The target is a secreted protein, possibly just one domain of it: MSRTSRALTVTALAACALAGVGAGPAAAADGPLLPHPGPDGLVWVEERTGDGGVASGGAWDGLPTVLTVACEGDGSVRVTMQSQEAEVADFSVDCPAGSTGVGSATMPAGVVRPGSFTIAVDASSESVRWALTVTQPE

The starting binder is a nanobody, numbered sequentially along its chain: EVQLVESGGGLVQPGRSLTLSCAASGFTFSLYVMGWYRQAPGKQRELVAAIKRSHTQYADSVKGRFTISRDNAKNSIYLQMNSLRPEDTALYYCARRSVYDGSIEYVWGQGTQVTVSS

In silico complex, binder last:
Amino acid sequence: MSRTSRALTVTALAACALAGVGAGPAAAADGPLLPHPGPDGLVWVEERTGDGGVASGGAWDGLPTVLTVACEGDGSVRVTMQSQEAEVADFSVDCPAGSTGVGSATMPAGVVRPGSFTIAVDASSESVRWALTVTQPE
Amino acid sequence: EVQLVESGGGLVQPGRSLTLSCAASGFTFSLYVMGWYRQAPGKQRELVAAIKRSHTQYADSVKGRFTISRDNAKNSIYLQMNSLRPEDTALYYCARRSVYDGSIEYVWGQGTQVTVSS
Repeated sequence: MSRTSRALTVTALAACALAGVGAGPAAAADGPLLPHPGPDGLVWVEERTGDGGVASGGAWDGLPTVLTVACEGDGSVRVTMQSQEAEVADFSVDCPAGSTGVGSATMPAGVVRPGSFTIAVDASSESVRWALTVTQPE
Repeated sequence: EVQLVESGGGLVQPGRSLTLSCAASGFTFSLYVMGWYRQAPGKQRELVAAIKRSHTQYADSVKGRFTISRDNAKNSIYLQMNSLRPEDTALYYCARRSVYDGSIEYVWGQGTQVTVSS
């Protein structure tokens, strides 16, 4: 039963290698900047570049809301969130050239209203790449 | 393959009760939000009830009459429908909610018909 031993170790670090033909060979080697948010997730934008945004629905009543943004590319992003025409979050994230910047806003229960919301991401340049999740943990 | 199979629909008189069941397979059930939706002829599909681990959400029209529950050991959700009214007549769908690339995505069952009529 060799399946078990082999599966575990390789996945962990292969990408970091190293094998790294230079910096990410095809540059296409990246996984997502933020992982899938799981069952508490309302939004997962895996990767965008430059200005963007998302609209979504399904916000639960009575739960807090966490908006998380990760980015790279030697710049910054400004992130705003609207819930029923009210701005409920406004923050910026620095996006390093050689690593990932991460920022978040946590809104208490009652701030994000049930139903739909929108998020805008204003990037400092078209080369800034970013990812975004919204969750409502229990 | 993800499958959702509803059962328990039927013809009932107003004021009576009915329990719908949905058996799920092909995914790690406990990790997903599940729900019941319904669609009457000529209308858009609408939320009836949704459940996370224990937090629930109901359409206003069914609050106090319908109860959603889940049993993770049986990979199932249920909808207890009490005090049924003719306007509850619809095709009822089980749904798995997940998020993908910006929005909520649904996997739907085939639906089970509930008809409330004298």

Every structure and binding effect here is a computer prediction, not a measurement.

## Mutant 1: L31F, Y32L, R53F, T56N

The binder's Leu31 and Tyr32 (CDR1) graze target Pro39. In CDR2, Thr56 brushes target Trp60, while Arg53 forms a salt bridge with target Asp40 and contacts Glu138.

This mutant is expected to be a weaker binder, so the starting design remains the template. No reliable pose emerges. Losing a positive charge beside two acidic residues is one possible cause.

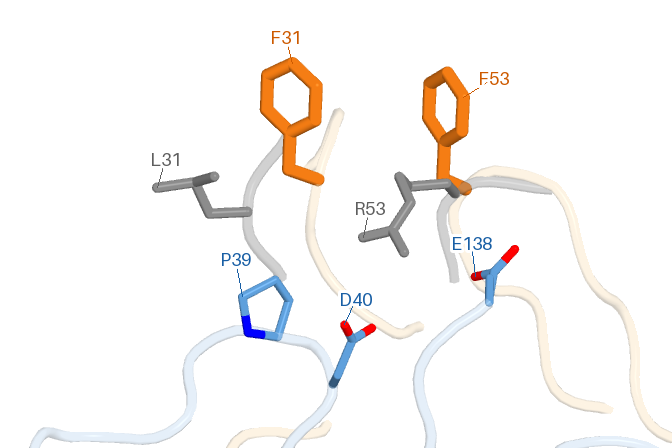
R53F and L31F near target Pro39, Asp40 and Glu138, with old side chains gray, new ones orange and target residues blue. The close-ups each come from a single predicted structure, whose polar contacts are dashed; the discussion ignores those that don't recur across predictions.

## Mutant 2: L31N, K52Y, R97Y, G102Y

Besides Leu31, these replacements affect Lys52 (CDR2), which pairs with target Asp40, and Arg97 and Gly102 (CDR3), which hydrogen-bond to the backbones of target Gly58 and Trp44, respectively.

The prediction is a weaker binder, with no dependable placement on the target. The bulky tyrosines may be unable to reproduce those polar contacts.

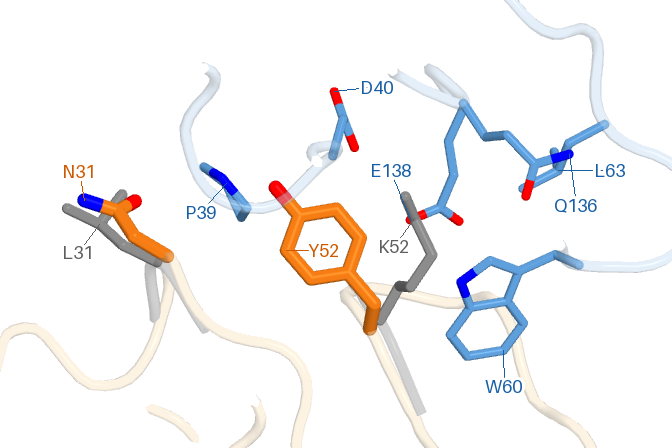
K52Y and L31N, overlaid on the template's pose, near target Pro39, Asp40 and Trp60.

## Mutant 3: V33A

The binder's Val33, in CDR1, rests against target Trp60. Alanine trims away its two methyl groups.

A much stronger binder is expected, and this mutant becomes the template. Ala33 still touches Trp60. In CDR3, Ile104 gains contact with target Gly58, while Asp101 loses its bonds to target Trp44 and Arg48. The smaller residue may let the loops settle differently, but the contacts don't clearly explain so large a gain.

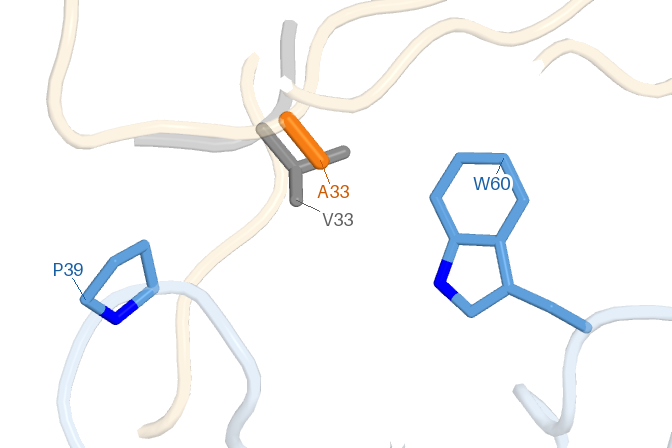
V33A beside target Pro39 and Trp60.

## Mutant 4: L31K, A50P, R53K, V99E

Leu31 and Arg53 change alongside Ala50 (CDR2), which touches target Trp60, and Val99 (CDR3), which lies along target Gly41 to Trp44 and hydrogen-bonds through its backbone to His36.

The combination is expected to be a weaker binder. Pro50 keeps the Trp60 contact and Lys53 the Asp40 salt bridge, but Glu99 retains only target Leu42. A carboxylate probably suits this largely hydrophobic patch poorly, though the other replacements may contribute.

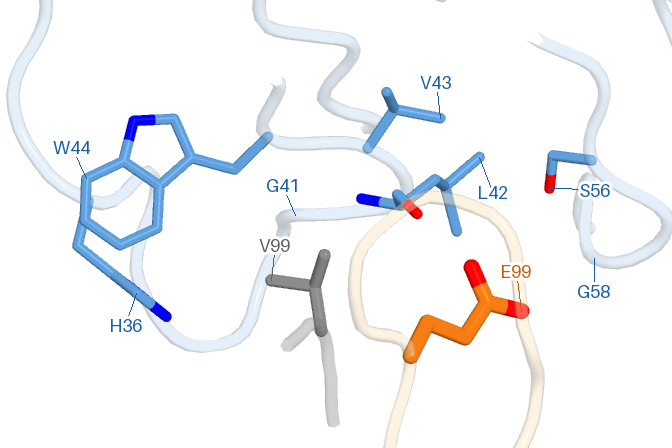
V99E near target His36, Leu42, Val43 and Trp44.

## Mutant 5: I51V

The binder's Ile51, in CDR2, only skims target Trp60. Valine is one carbon smaller.

This mutant is expected to be a comparable binder, and the template keeps isoleucine. Val51 makes the same glancing contact, suggesting that the missing carbon does little at the interface.

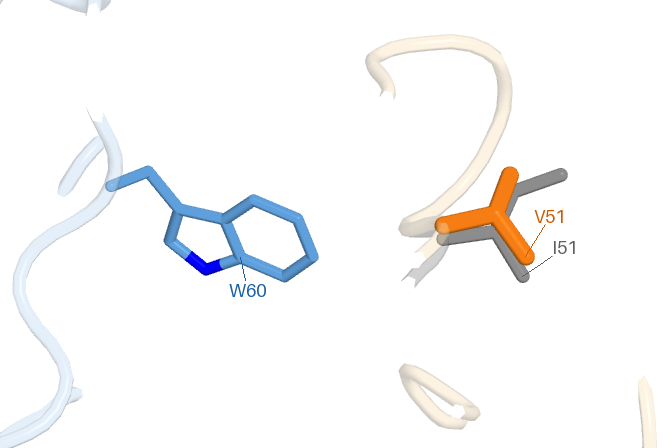
I51V beside target Trp60.

## Mutant 6: R97M

In CDR3, Arg97 hydrogen-bonds to the backbone of target Gly58 and leans on Trp60. Methionine is also long and flexible, but uncharged.

The expected result is a weaker binder. Met97 finds no lasting target contact, although binder Tyr100 now meets target Trp44. Length alone apparently cannot replace arginine's hydrogen-bonding tip.

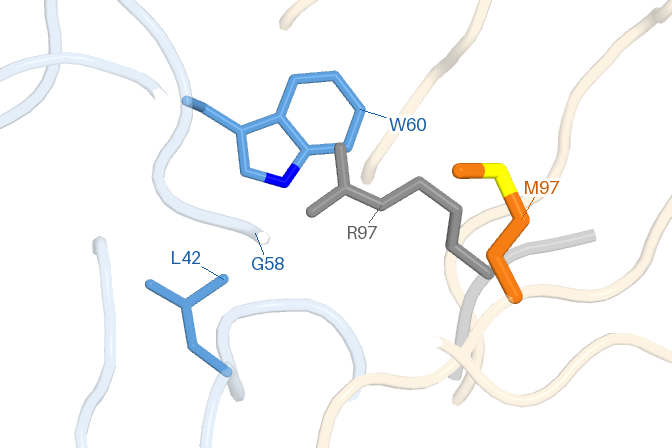
R97M near target Leu42, Gly58 and Trp60.

## Mutant 7: R97G

Here the same arginine loses the entire side chain that reaches target Gly58 and Trp60.

Glycine is expected to make a much weaker binder. Gly97 has no stable contact, the nanobody shifts, and its Ala33, His55 and Ile104 lose touch with target Trp60, Gly62 and Gly58, respectively. Since methionine costs less, both the bulk and the polar tip of arginine probably matter.

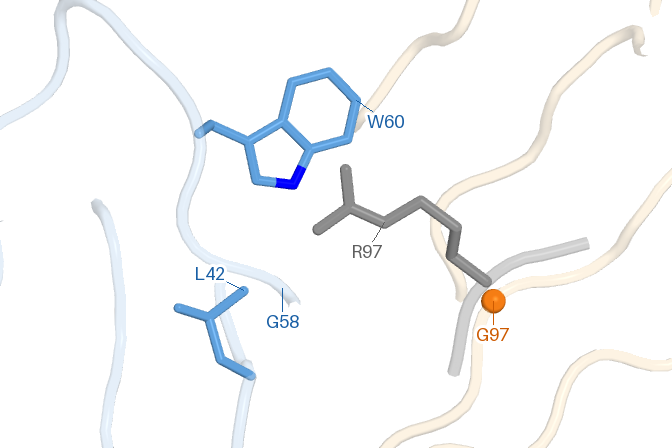
R97G near target Leu42, Gly58 and Trp60.

## Mutant 8: S54G, Q57I, R97G, D101W

In CDR2, Ser54 hydrogen-bonds to target Glu138, and Gln57 touches target Trp60 and bonds to the Asp61 backbone. In CDR3, Arg97 changes along with Asp101, which sits near the similarly charged target Glu46.

A much weaker binder is expected, and its pose is uncertain. R97G alone causes a large drop, so this says little about the other replacements.

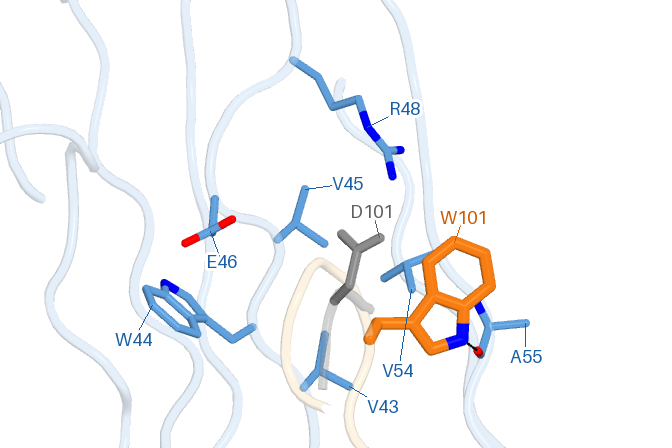
D101W near target Trp44, Glu46 and Arg48.

## Mutant 9: K52H

The binder's Lys52 forms a salt bridge with target Asp40, hydrogen-bonds to the Gln136 backbone and lies against Trp60 and Glu138.

With histidine, the nanobody is expected to be a much weaker binder. His52 touches Trp60 and hydrogen-bonds to Asp40, but the salt bridge and Gln136 bond disappear. Binder Arg53 and Ser54 also lose their backbone bonds to Glu138. Shorter and mostly neutral, histidine seems unable to hold CDR2 in this acidic site.

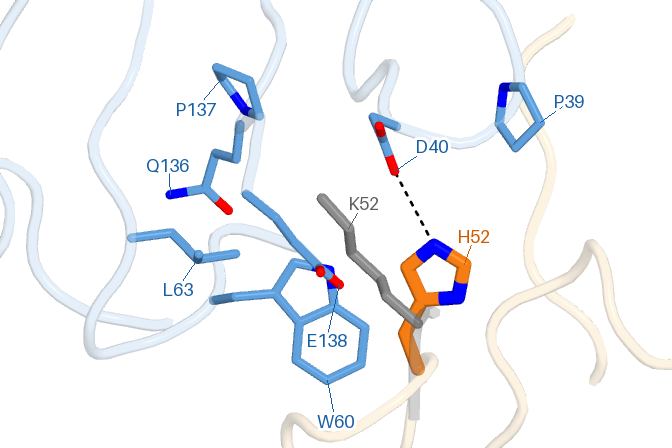
K52H among target Asp40, Trp60, Gln136 and Glu138.

## Mutant 10: A33I

The template's Ala33 sits against target Trp60. Isoleucine puts a larger, branched side chain there.

This is expected to be a much weaker binder, and no convincing pose is found. Crowding beside Trp60 is a plausible reason, consistent with alanine beating valine in this same background.

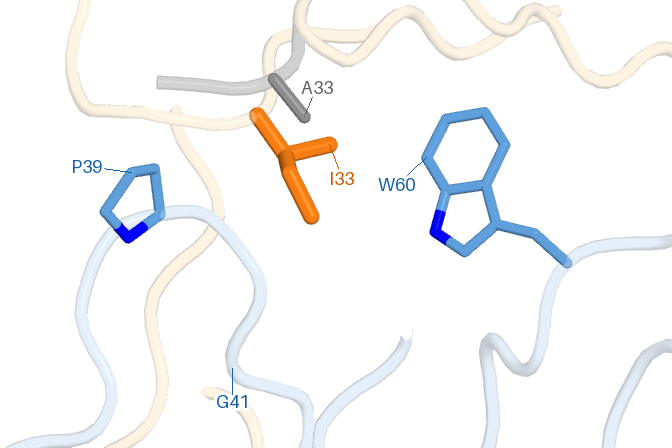
A33I near target Pro39, Gly41 and Trp60.

## Mutant 11: K52I

Lys52, the binder's link to target Asp40 and Gln136, now becomes purely hydrophobic.

The replacement is expected to give a weaker binder. Ile52 nestles against target Pro39, Asp40 and Trp60 but makes neither of lysine's polar bonds. That packing may explain why it costs less than histidine.

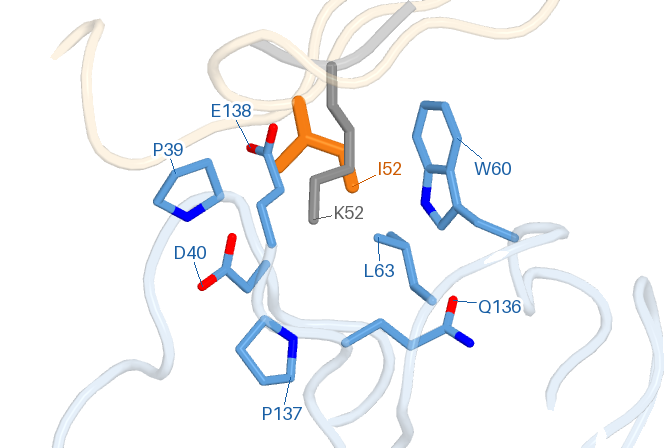
K52I among target Pro39, Asp40, Trp60 and Gln136.

## Mutant 12: H55L

In CDR2, His55 touches target Trp60, Gly62, Leu63 and Glu138, and hydrogen-bonds to the Asp61 backbone.

A weaker binder is the expected outcome. Leu55 preserves most of the packing but loses the Gly62 contact and the Asp61 bond. The position appears to reward a side chain that can both pack and hydrogen-bond.

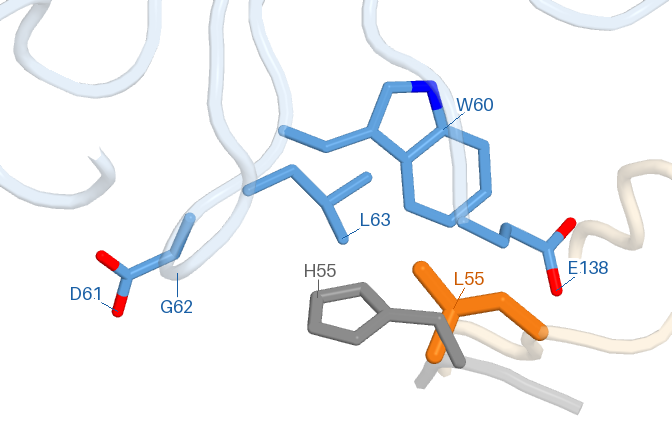
H55L near target Trp60, Asp61, Leu63 and Glu138.

## Mutant 13: L31I, A33V, S98T, I104L

In CDR1, Leu31 grazes target Pro39 and Ala33 touches Trp60. In CDR3, Ser98 has no consistent partner, while Ile104 meets target Leu42 and Gly58.

Together, these replacements are expected to make a much stronger binder, which becomes the template. Binder Ile31, Tyr32 and Thr98 all press against Pro39, and Thr98 hydrogen-bonds to its backbone. Val33 touches target Asp40 as well as Trp60, and Leu104 meets target Leu42 and Gly57. Binder Arg53 loses its Asp40 salt bridge.

A closer fit around Pro39 probably helps, but no single replacement can be credited. Valine's return suggests that the best size at position 33 may depend on its neighbors.

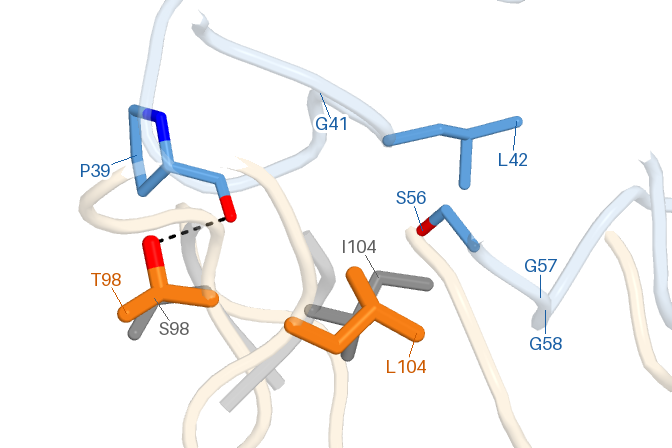
I104L and S98T near target Pro39, Leu42, Gly57 and Gly58.

## Mutant 14: Y32V, R97F, S103T, L104T

The new template's Tyr32 touches target Pro39. In CDR3, Arg97 contacts target Gly58 and Trp60, Ser103 meets target Ser56, and Leu104 covers target Leu42 and Gly57.

This mutant is expected to be a much weaker binder. The nanobody shifts, and none of the new residues holds a contact. Losing Arg97 is a likely contributor, given the single replacements there.

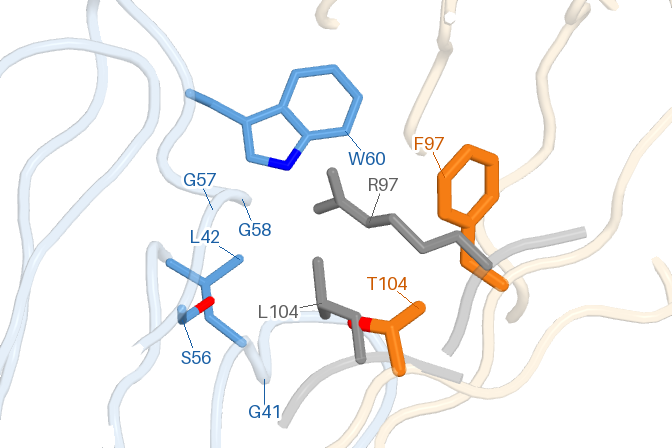
L104T and R97F near target Leu42, Gly57, Gly58 and Trp60.

## Mutant 15: K52F, H55W, D101G, S103R

In CDR2, Lys52 pairs with target Asp40 and His55 hydrogen-bonds to Glu138, both beside target Trp60. In CDR3, Asp101 brushes target Trp44 and Ser103 touches target Ser56.

The expectation is a much weaker binder, with no reliable pose. Large aromatics may crowd CDR2 while removing its polar bonds, though the individual effects cannot be separated.

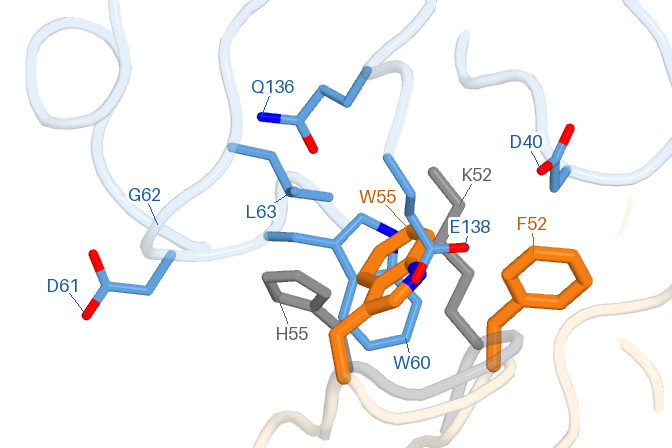
H55W and K52F, overlaid on the template's pose, near target Asp40, Trp60 and Glu138.

## What this target wants

The best design is mutant 13, expected to be a much stronger binder than the start. With valine restored at position 33, its net replacements are L31I, S98T and I104L.

Its sequence is: EVQLVESGGGLVQPGRSLTLSCAASGFTFSIYVMGWYRQAPGKQRELVAAIKRSHTQYADSVKGRFTISRDNAKNSIYLQMNSLRPEDTALYYCARRTVYDGSLEYVWGQGTQVTVSS

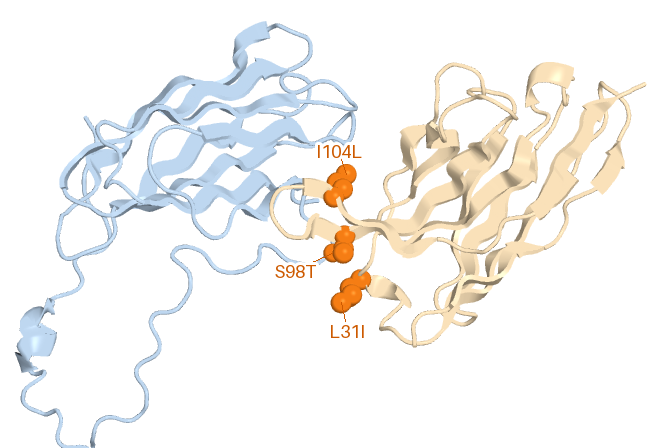
The final complex, with the target pale blue, the binder pale orange and side chains that differ from the start as orange spheres.

The predictions favor a binder that surrounds target Trp60 with side chains that also make polar bonds. Lys52 supplies a long, positive partner for target Asp40, Arg97 reaches the backbone of target Gly58, and His55 combines packing with hydrogen bonding. Single replacements support all three. In the final model, binder Arg53 and Ser54 also engage target Glu138, and Gln57 bonds to the target backbone flanking Trp60.

Elsewhere, the models favor modest, snugly fitting side chains: Ile31 and Thr98 joining Tyr32 around target Pro39, and hydrophobic Val99 and Leu104 around target Leu42. That evidence comes from combined replacements, so it is less certain.

The predictions argue against going larger than alanine or valine at binder position 33, replacing the polar residues at 52, 55 or 97 with hydrophobic ones, or shortening Lys52 or Arg97. More tentatively, they discourage a negative charge at 99.